# Binding a mixed polar and nonpolar surface on a HAD-IA family hydrolase

The site considered here, on a HAD-IA family hydrolase from Fundicoccus ignavus, posed a problem of mixed chemistry. Nonpolar side chains lay among charged residues and loop backbone, so a binder had to cover the former without stripping water from polar groups it could not pair with. The binder was a 64-residue miniprotein. All structures and outcomes below were computed, and none was measured.

Target sequence: MKAIIFDMDGVMIDSEYAYTAAIKAEVESLGHAISEEYIYGFVGTTHEYTWEHIVEDYALPEEPAVYIEQMLEKREQIVLRDGLKTYPYIREFIVEASEKGYLLAVASSSPKSEIIRTVEHLDADVYFNCLVSGEEVEHSKPAPDVFLRAAEMLGVAPEDCIVIEDSRNGSLAAQSAGMYCIGFRDSQYPEQDLSATAKIVSDFREIKLEPAE

Starting binder: MKLREDDGFYFYDENGEFVSLRDLYQYFKGFSDEEIIYLLENGDLIEQERYVLQKILKLRAREQ

The site centred on the target stretch from Asp123 to Leu131. An early binder loop and the second strand met one part of it, the first helix lay against target Val126 and Tyr127, and the third helix offered basic side chains to target Asp123 and Asp125. Each round altered the parent sequence, meaning the best design so far, and was judged against it.

## The loop, strands and first helix

Round 1 made the change F9V in the binder loop, where Phe9 had rested on target Ile116, Val119, Asp125 and Leu131. The predicted outcome for engagement of the target was a large improvement, and the variant became the parent sequence. Val9 touched target Asp125, Phe128, Cys130 and Leu131, while binder Tyr10 reached Cys130. The smaller side chain probably let the loop settle against the target strand.

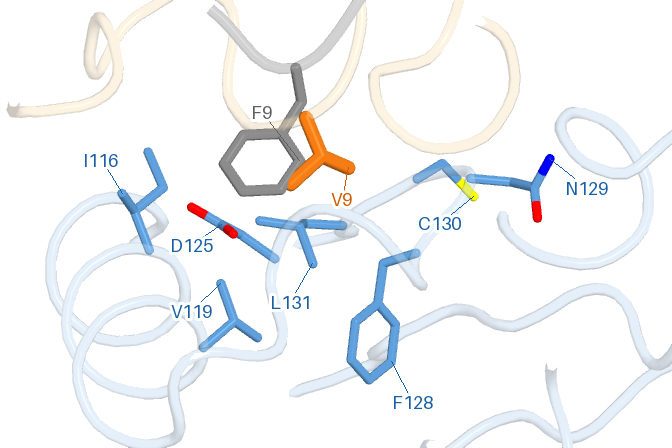
F9V, with the old side chain in gray, the new in orange, and target residues including Asp125, Phe128, Cys130 and Leu131 in blue. These views use one predicted model apiece and draw its polar contacts as dashes; the text goes by what most predictions agree on, which may be fewer bonds.

Round 2 combined D13N and F18L in the binder strands. Asp13 had no persistent contact, and Phe18 grazed target Asn129 and Met153. The pair weakened predicted binding and was dropped. Neither new residue held a contact, although binder Arg22 gained hydrogen bonds to the backbone of target Ser98 and Tyr102. The contacts did not clearly explain the loss.

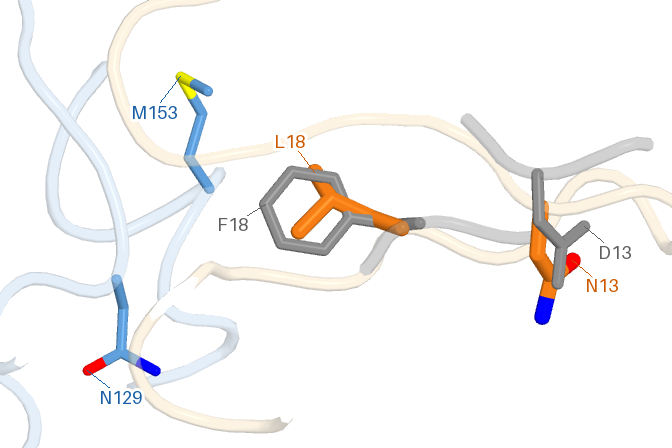
F18L and D13N, shown with target Asn129 and Met153.

Round 3 introduced Y25F in the first helix, where Tyr25 lay on target Val126 and Tyr127. Modelled affinity fell far below that of the parent sequence. Phe25 met the same residues, but the pose shifted, and binder Val9 left target Asp125, Phe128 and Cys130 while forming a backbone hydrogen bond with Glu120. The tyrosine hydroxyl may have helped set the binder's orientation, though no target partner for it was evident.

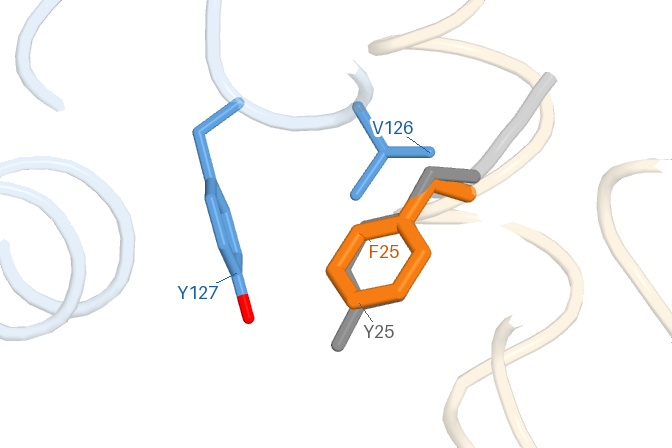
Y25F beside target Val126 and Tyr127.

Round 4 paired G8D with F18R. Binder Gly8 had only brushed target Ile116, as Phe18 had Asn129 and Met153. The computed outcome was an improvement, and both changes were carried forward. Asp8 formed a salt bridge with target Lys112, Arg18 hydrogen-bonded to the backbone of target Met153, and binder Arg22 reached the backbone of target Ser98 and Tyr102. Replacing marginal contacts with polar pairings plausibly helped, but neither change could be credited alone.

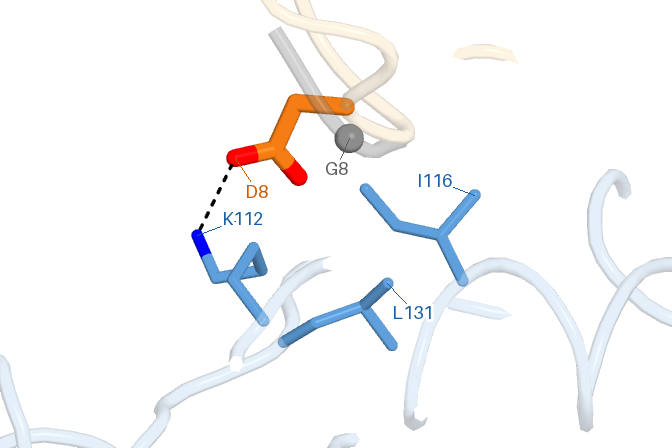
G8D with target Lys112, Ile116 and Leu131.

## The helical face

Round 5 brought together Q26R and R62I. Binder Gln26 skimmed target Ser98, while Arg62 paired with target Asp123 and lay against the like-charged Arg91. The changes were predicted to weaken binding and were not kept. Arg26 found no lasting partner and Ile62 hardly reached Asp123, although binder Leu3 gained contact with target Glu120. Losing the salt bridge may have outweighed any relief of repulsion, or Arg26 may have carried its own cost.

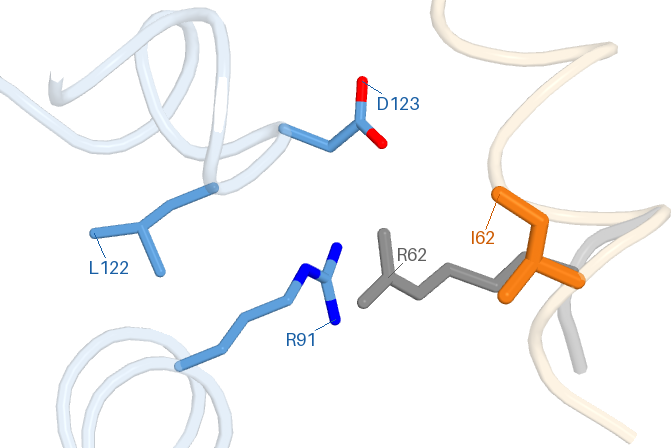
R62I with target Arg91, Leu122 and Asp123.

Round 6 made L53M at a third-helix position with no regular target contact. Predicted affinity stayed about level with that of the parent sequence, which was retained. Met53 also stayed clear of the target, consistent with a conservative exchange outside the interface.

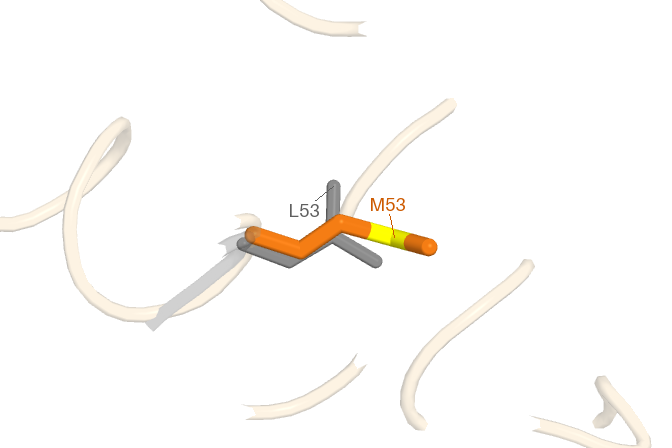
L53M, with no target residue near enough to be drawn.

Round 7 tested L59Y, where binder Leu59 lightly touched target Arg91, Asp123, Val126 and Tyr127. The expected outcome for engagement was essentially no change, and leucine stayed. Tyr59 hydrogen-bonded to the side chain and backbone of Asp123 and lay against Val126 and Tyr127. However, other contacts disappeared, including the salt bridge from binder Lys55 to target Asp125, so gains and losses may have cancelled.

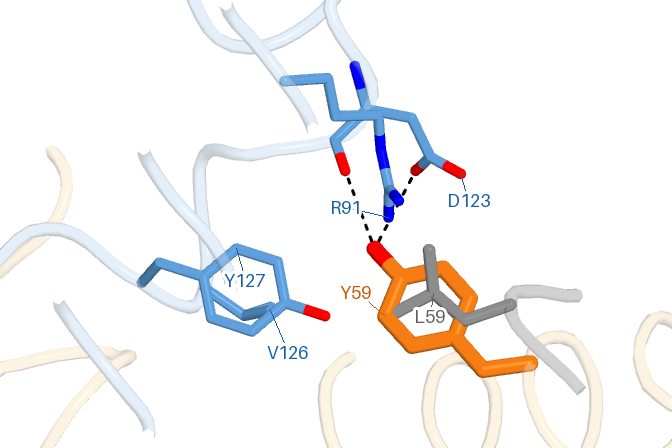
L59Y among target Arg91, Asp123, Val126 and Tyr127.

## The loop and the rim of the site

Round 8 combined V9I and R18S. Binder Val9 had sat against target Asp125, Phe128, Cys130 and Leu131, and Arg18 had bonded to the backbone of target Met153. The pair greatly weakened modelled binding. Ile9 lost Asp125, Ser18 had no stable contact, and binder Ser20 parted from target Asn129. Extra bulk at position 9, shorter reach at position 18, or both could have been responsible.

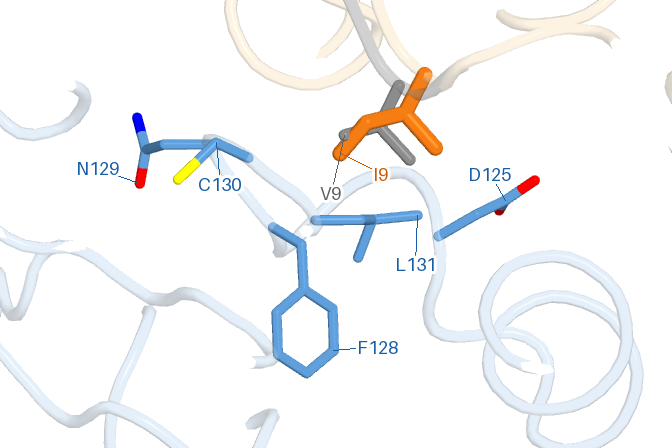
V9I with target Asp125, Phe128, Cys130 and Leu131.

Round 9 applied V9F alone, restoring the starting residue where valine met that same target patch. Computed affinity was sharply diminished relative to the parent sequence. Phe9 reached target Val119 but lost Cys130, and the salt bridge between binder Asp8 and target Lys112 broke. The ring was probably too large to let the loop and its neighbours seat together.

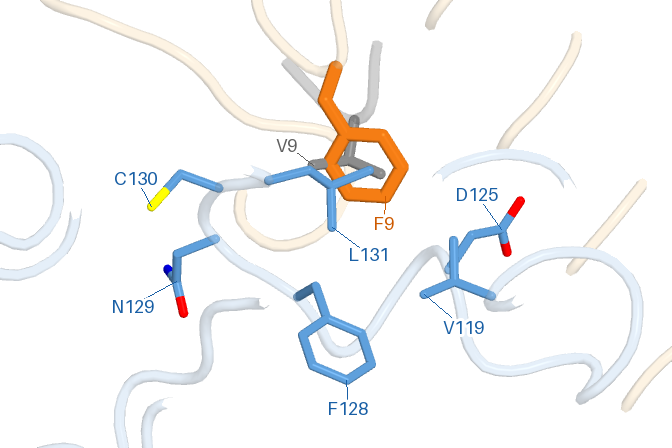
V9F with target Val119, Asp125, Phe128, Cys130 and Leu131.

Round 10 made Q26E in the first helix, where Gln26 was in marginal contact with target Ser98. The predicted outcome was improved engagement, and Glu26 entered the parent sequence. It still only grazed Ser98, while binder Arg22 regained contact with target Asn129. The negative charge might have helped position that arginine, about a helical turn away, but the direct contacts of Glu26 offered no explanation.

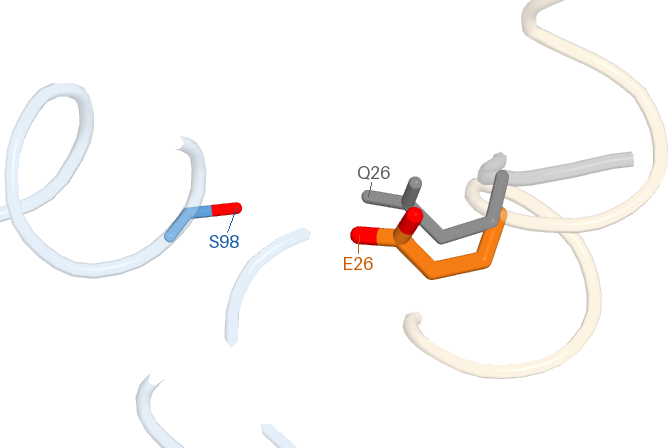
Q26E beside target Ser98.

Round 11 introduced R18M, replacing a binder arginine that both leaned on target Met153 and bonded to its backbone. This left predicted binding about unchanged, and Arg18 remained. Met18 kept the packing without the hydrogen bond, which suggested that a long side chain reaching Met153 could suffice.

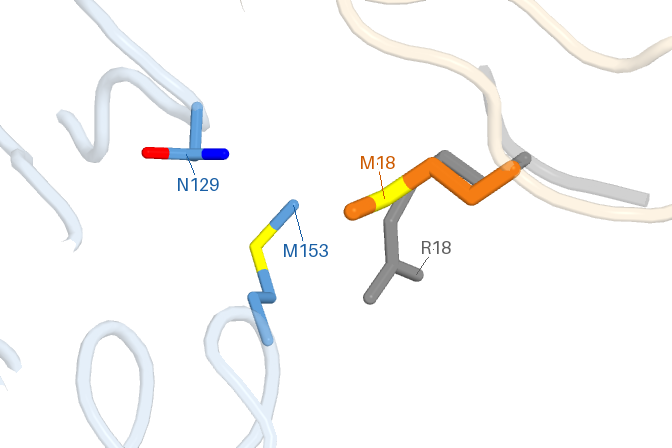
R18M with target Asn129 and Met153.

Round 12 placed V9S where valine contacted target Asp125, Phe128, Cys130 and Leu131. Expected affinity dropped far below that of the parent sequence. Ser9 touched Cys130 and hydrogen-bonded to the Leu131 backbone, but binder Asp8 lost its salt bridge and binder Leu21 left target Asp125 and Val126. The new bond apparently could not replace valine's nonpolar fit.

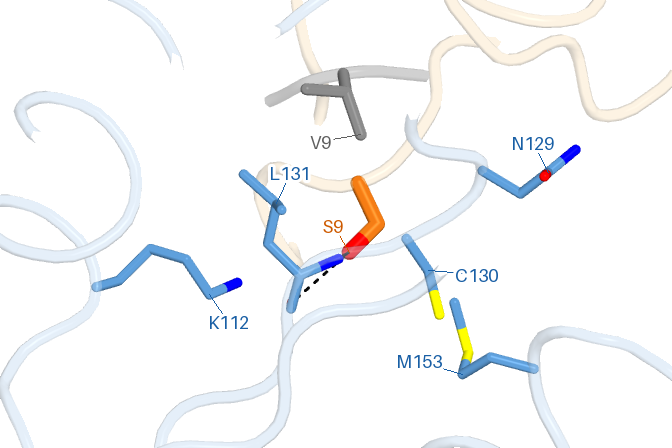
V9S, with the old binder laid onto the new pose, near target Lys112, Cys130 and Leu131.

Round 13 joined D8G to V9F, altering the binder residues that met target Lys112 and the patch around Phe128, respectively. The modelled outcome for engagement was a loss. Gly8 held no contact, Phe9 missed target Asp125, and binder Leu21 and Arg22 lost interactions with target Val126. Crowding by the ring was again plausible, and the separate effect of removing Asp8 remained unknown.

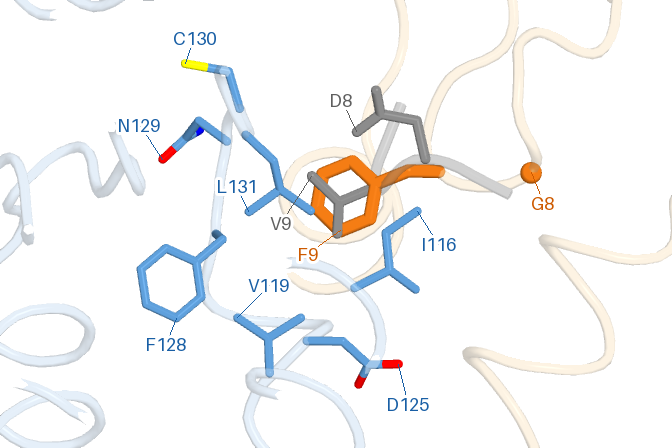
V9F and D8G with target Ile116, Asp125, Phe128, Cys130 and Leu131.

## The second strand and first helix

Round 14 combined E5F and S20H. Binder Glu5 had no consistent target partner, whereas Ser20 rested on target Asn129. The changes severely weakened predicted binding. No reliable pose emerged, so new contacts could not be assigned. Histidine may have been too bulky beside Asn129, although an effect of Phe5 could not be excluded.

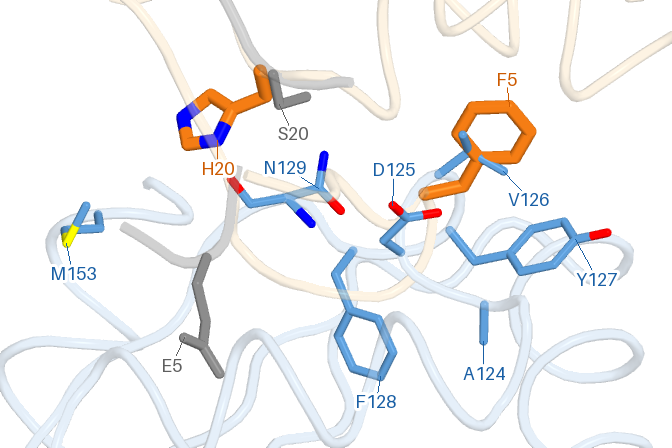
S20H and E5F, laid onto the earlier design's pose, with target Ala124 to Asn129 and Met153.

Round 15 made Y25R, exchanging the binder ring that covered target Val126 and Tyr127. Computed affinity was greatly diminished, and the binder could not be placed with confidence. A flexible, charged side chain was probably a poor match for this largely nonpolar surface, though round 3 had shown that a ring alone was also insufficient.

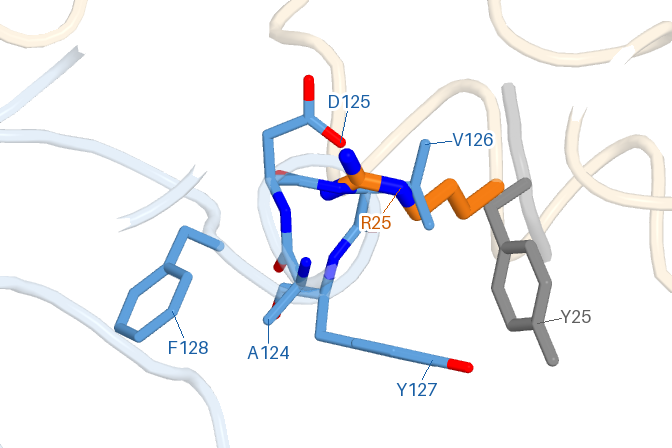
Y25R, laid onto the earlier design's pose, with target Ala124 to Phe128.

Round 16 paired V9F with R22Q. Binder Val9 occupied its patch around target Phe128, while Arg22 hydrogen-bonded to target Asn129 and the backbone of Ser98, Tyr102, Val126 and Tyr127. The predicted outcome was a large loss. Of those bonds, Gln22 kept only that to Tyr127, while Phe9 lost target Asp125 and Cys130. Glutamine probably lacked the reach to span the network, but V9F had been very costly alone, so the share due to R22Q was unresolved.

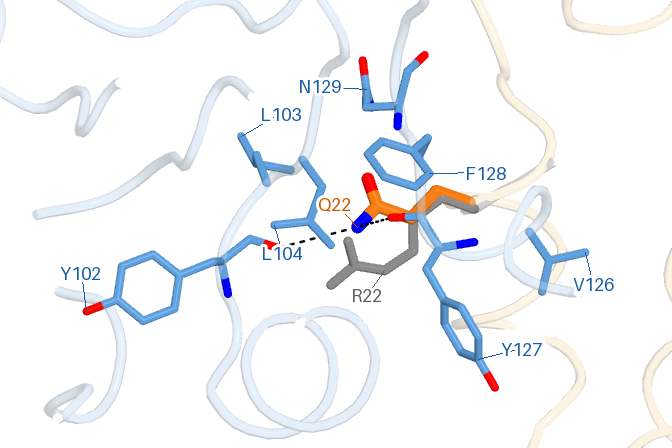
R22Q with target Tyr102, Val126, Tyr127 and Asn129.

## The assembled interface

The best design was the parent sequence established in round 10. It carried G8D, F9V, F18R and Q26E, had a confidently modelled interface, and was predicted to engage the target far better than the starting binder.

Final binder: MKLREDDDVYFYDENGERVSLRDLYEYFKGFSDEEIIYLLENGDLIEQERYVLQKILKLRAREQ

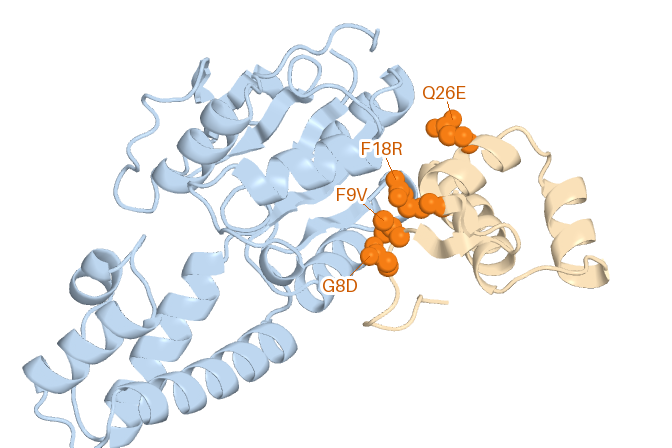
The final complex, with the target in pale blue, the binder in pale orange and the side chains that differ from the start as orange spheres.

The predictions favoured, most clearly, a compact nonpolar valine at binder position 9, against target Asp125, Phe128, Cys130 and Leu131, and a tyrosine at position 25, over Val126 and Tyr127. They also preferred glutamate to glutamine at position 26 and accepted either arginine or methionine at position 18, beside target Met153.

Other preferences rested on paired changes and were less certain: an acidic position 8 near target Lys112, a small position 20 beside target Asn129, and arginine at position 22 to reach the target backbone. The favoured design also kept binder Tyr51, Lys55, Lys58 and Arg62 facing target Asp123 and Asp125. The predictions argued against an aromatic or small polar residue at position 9, and against phenylalanine or arginine at position 25. Added hydrogen bonds brought no predicted benefit at positions 9 and 59, where they came at the expense of existing contacts.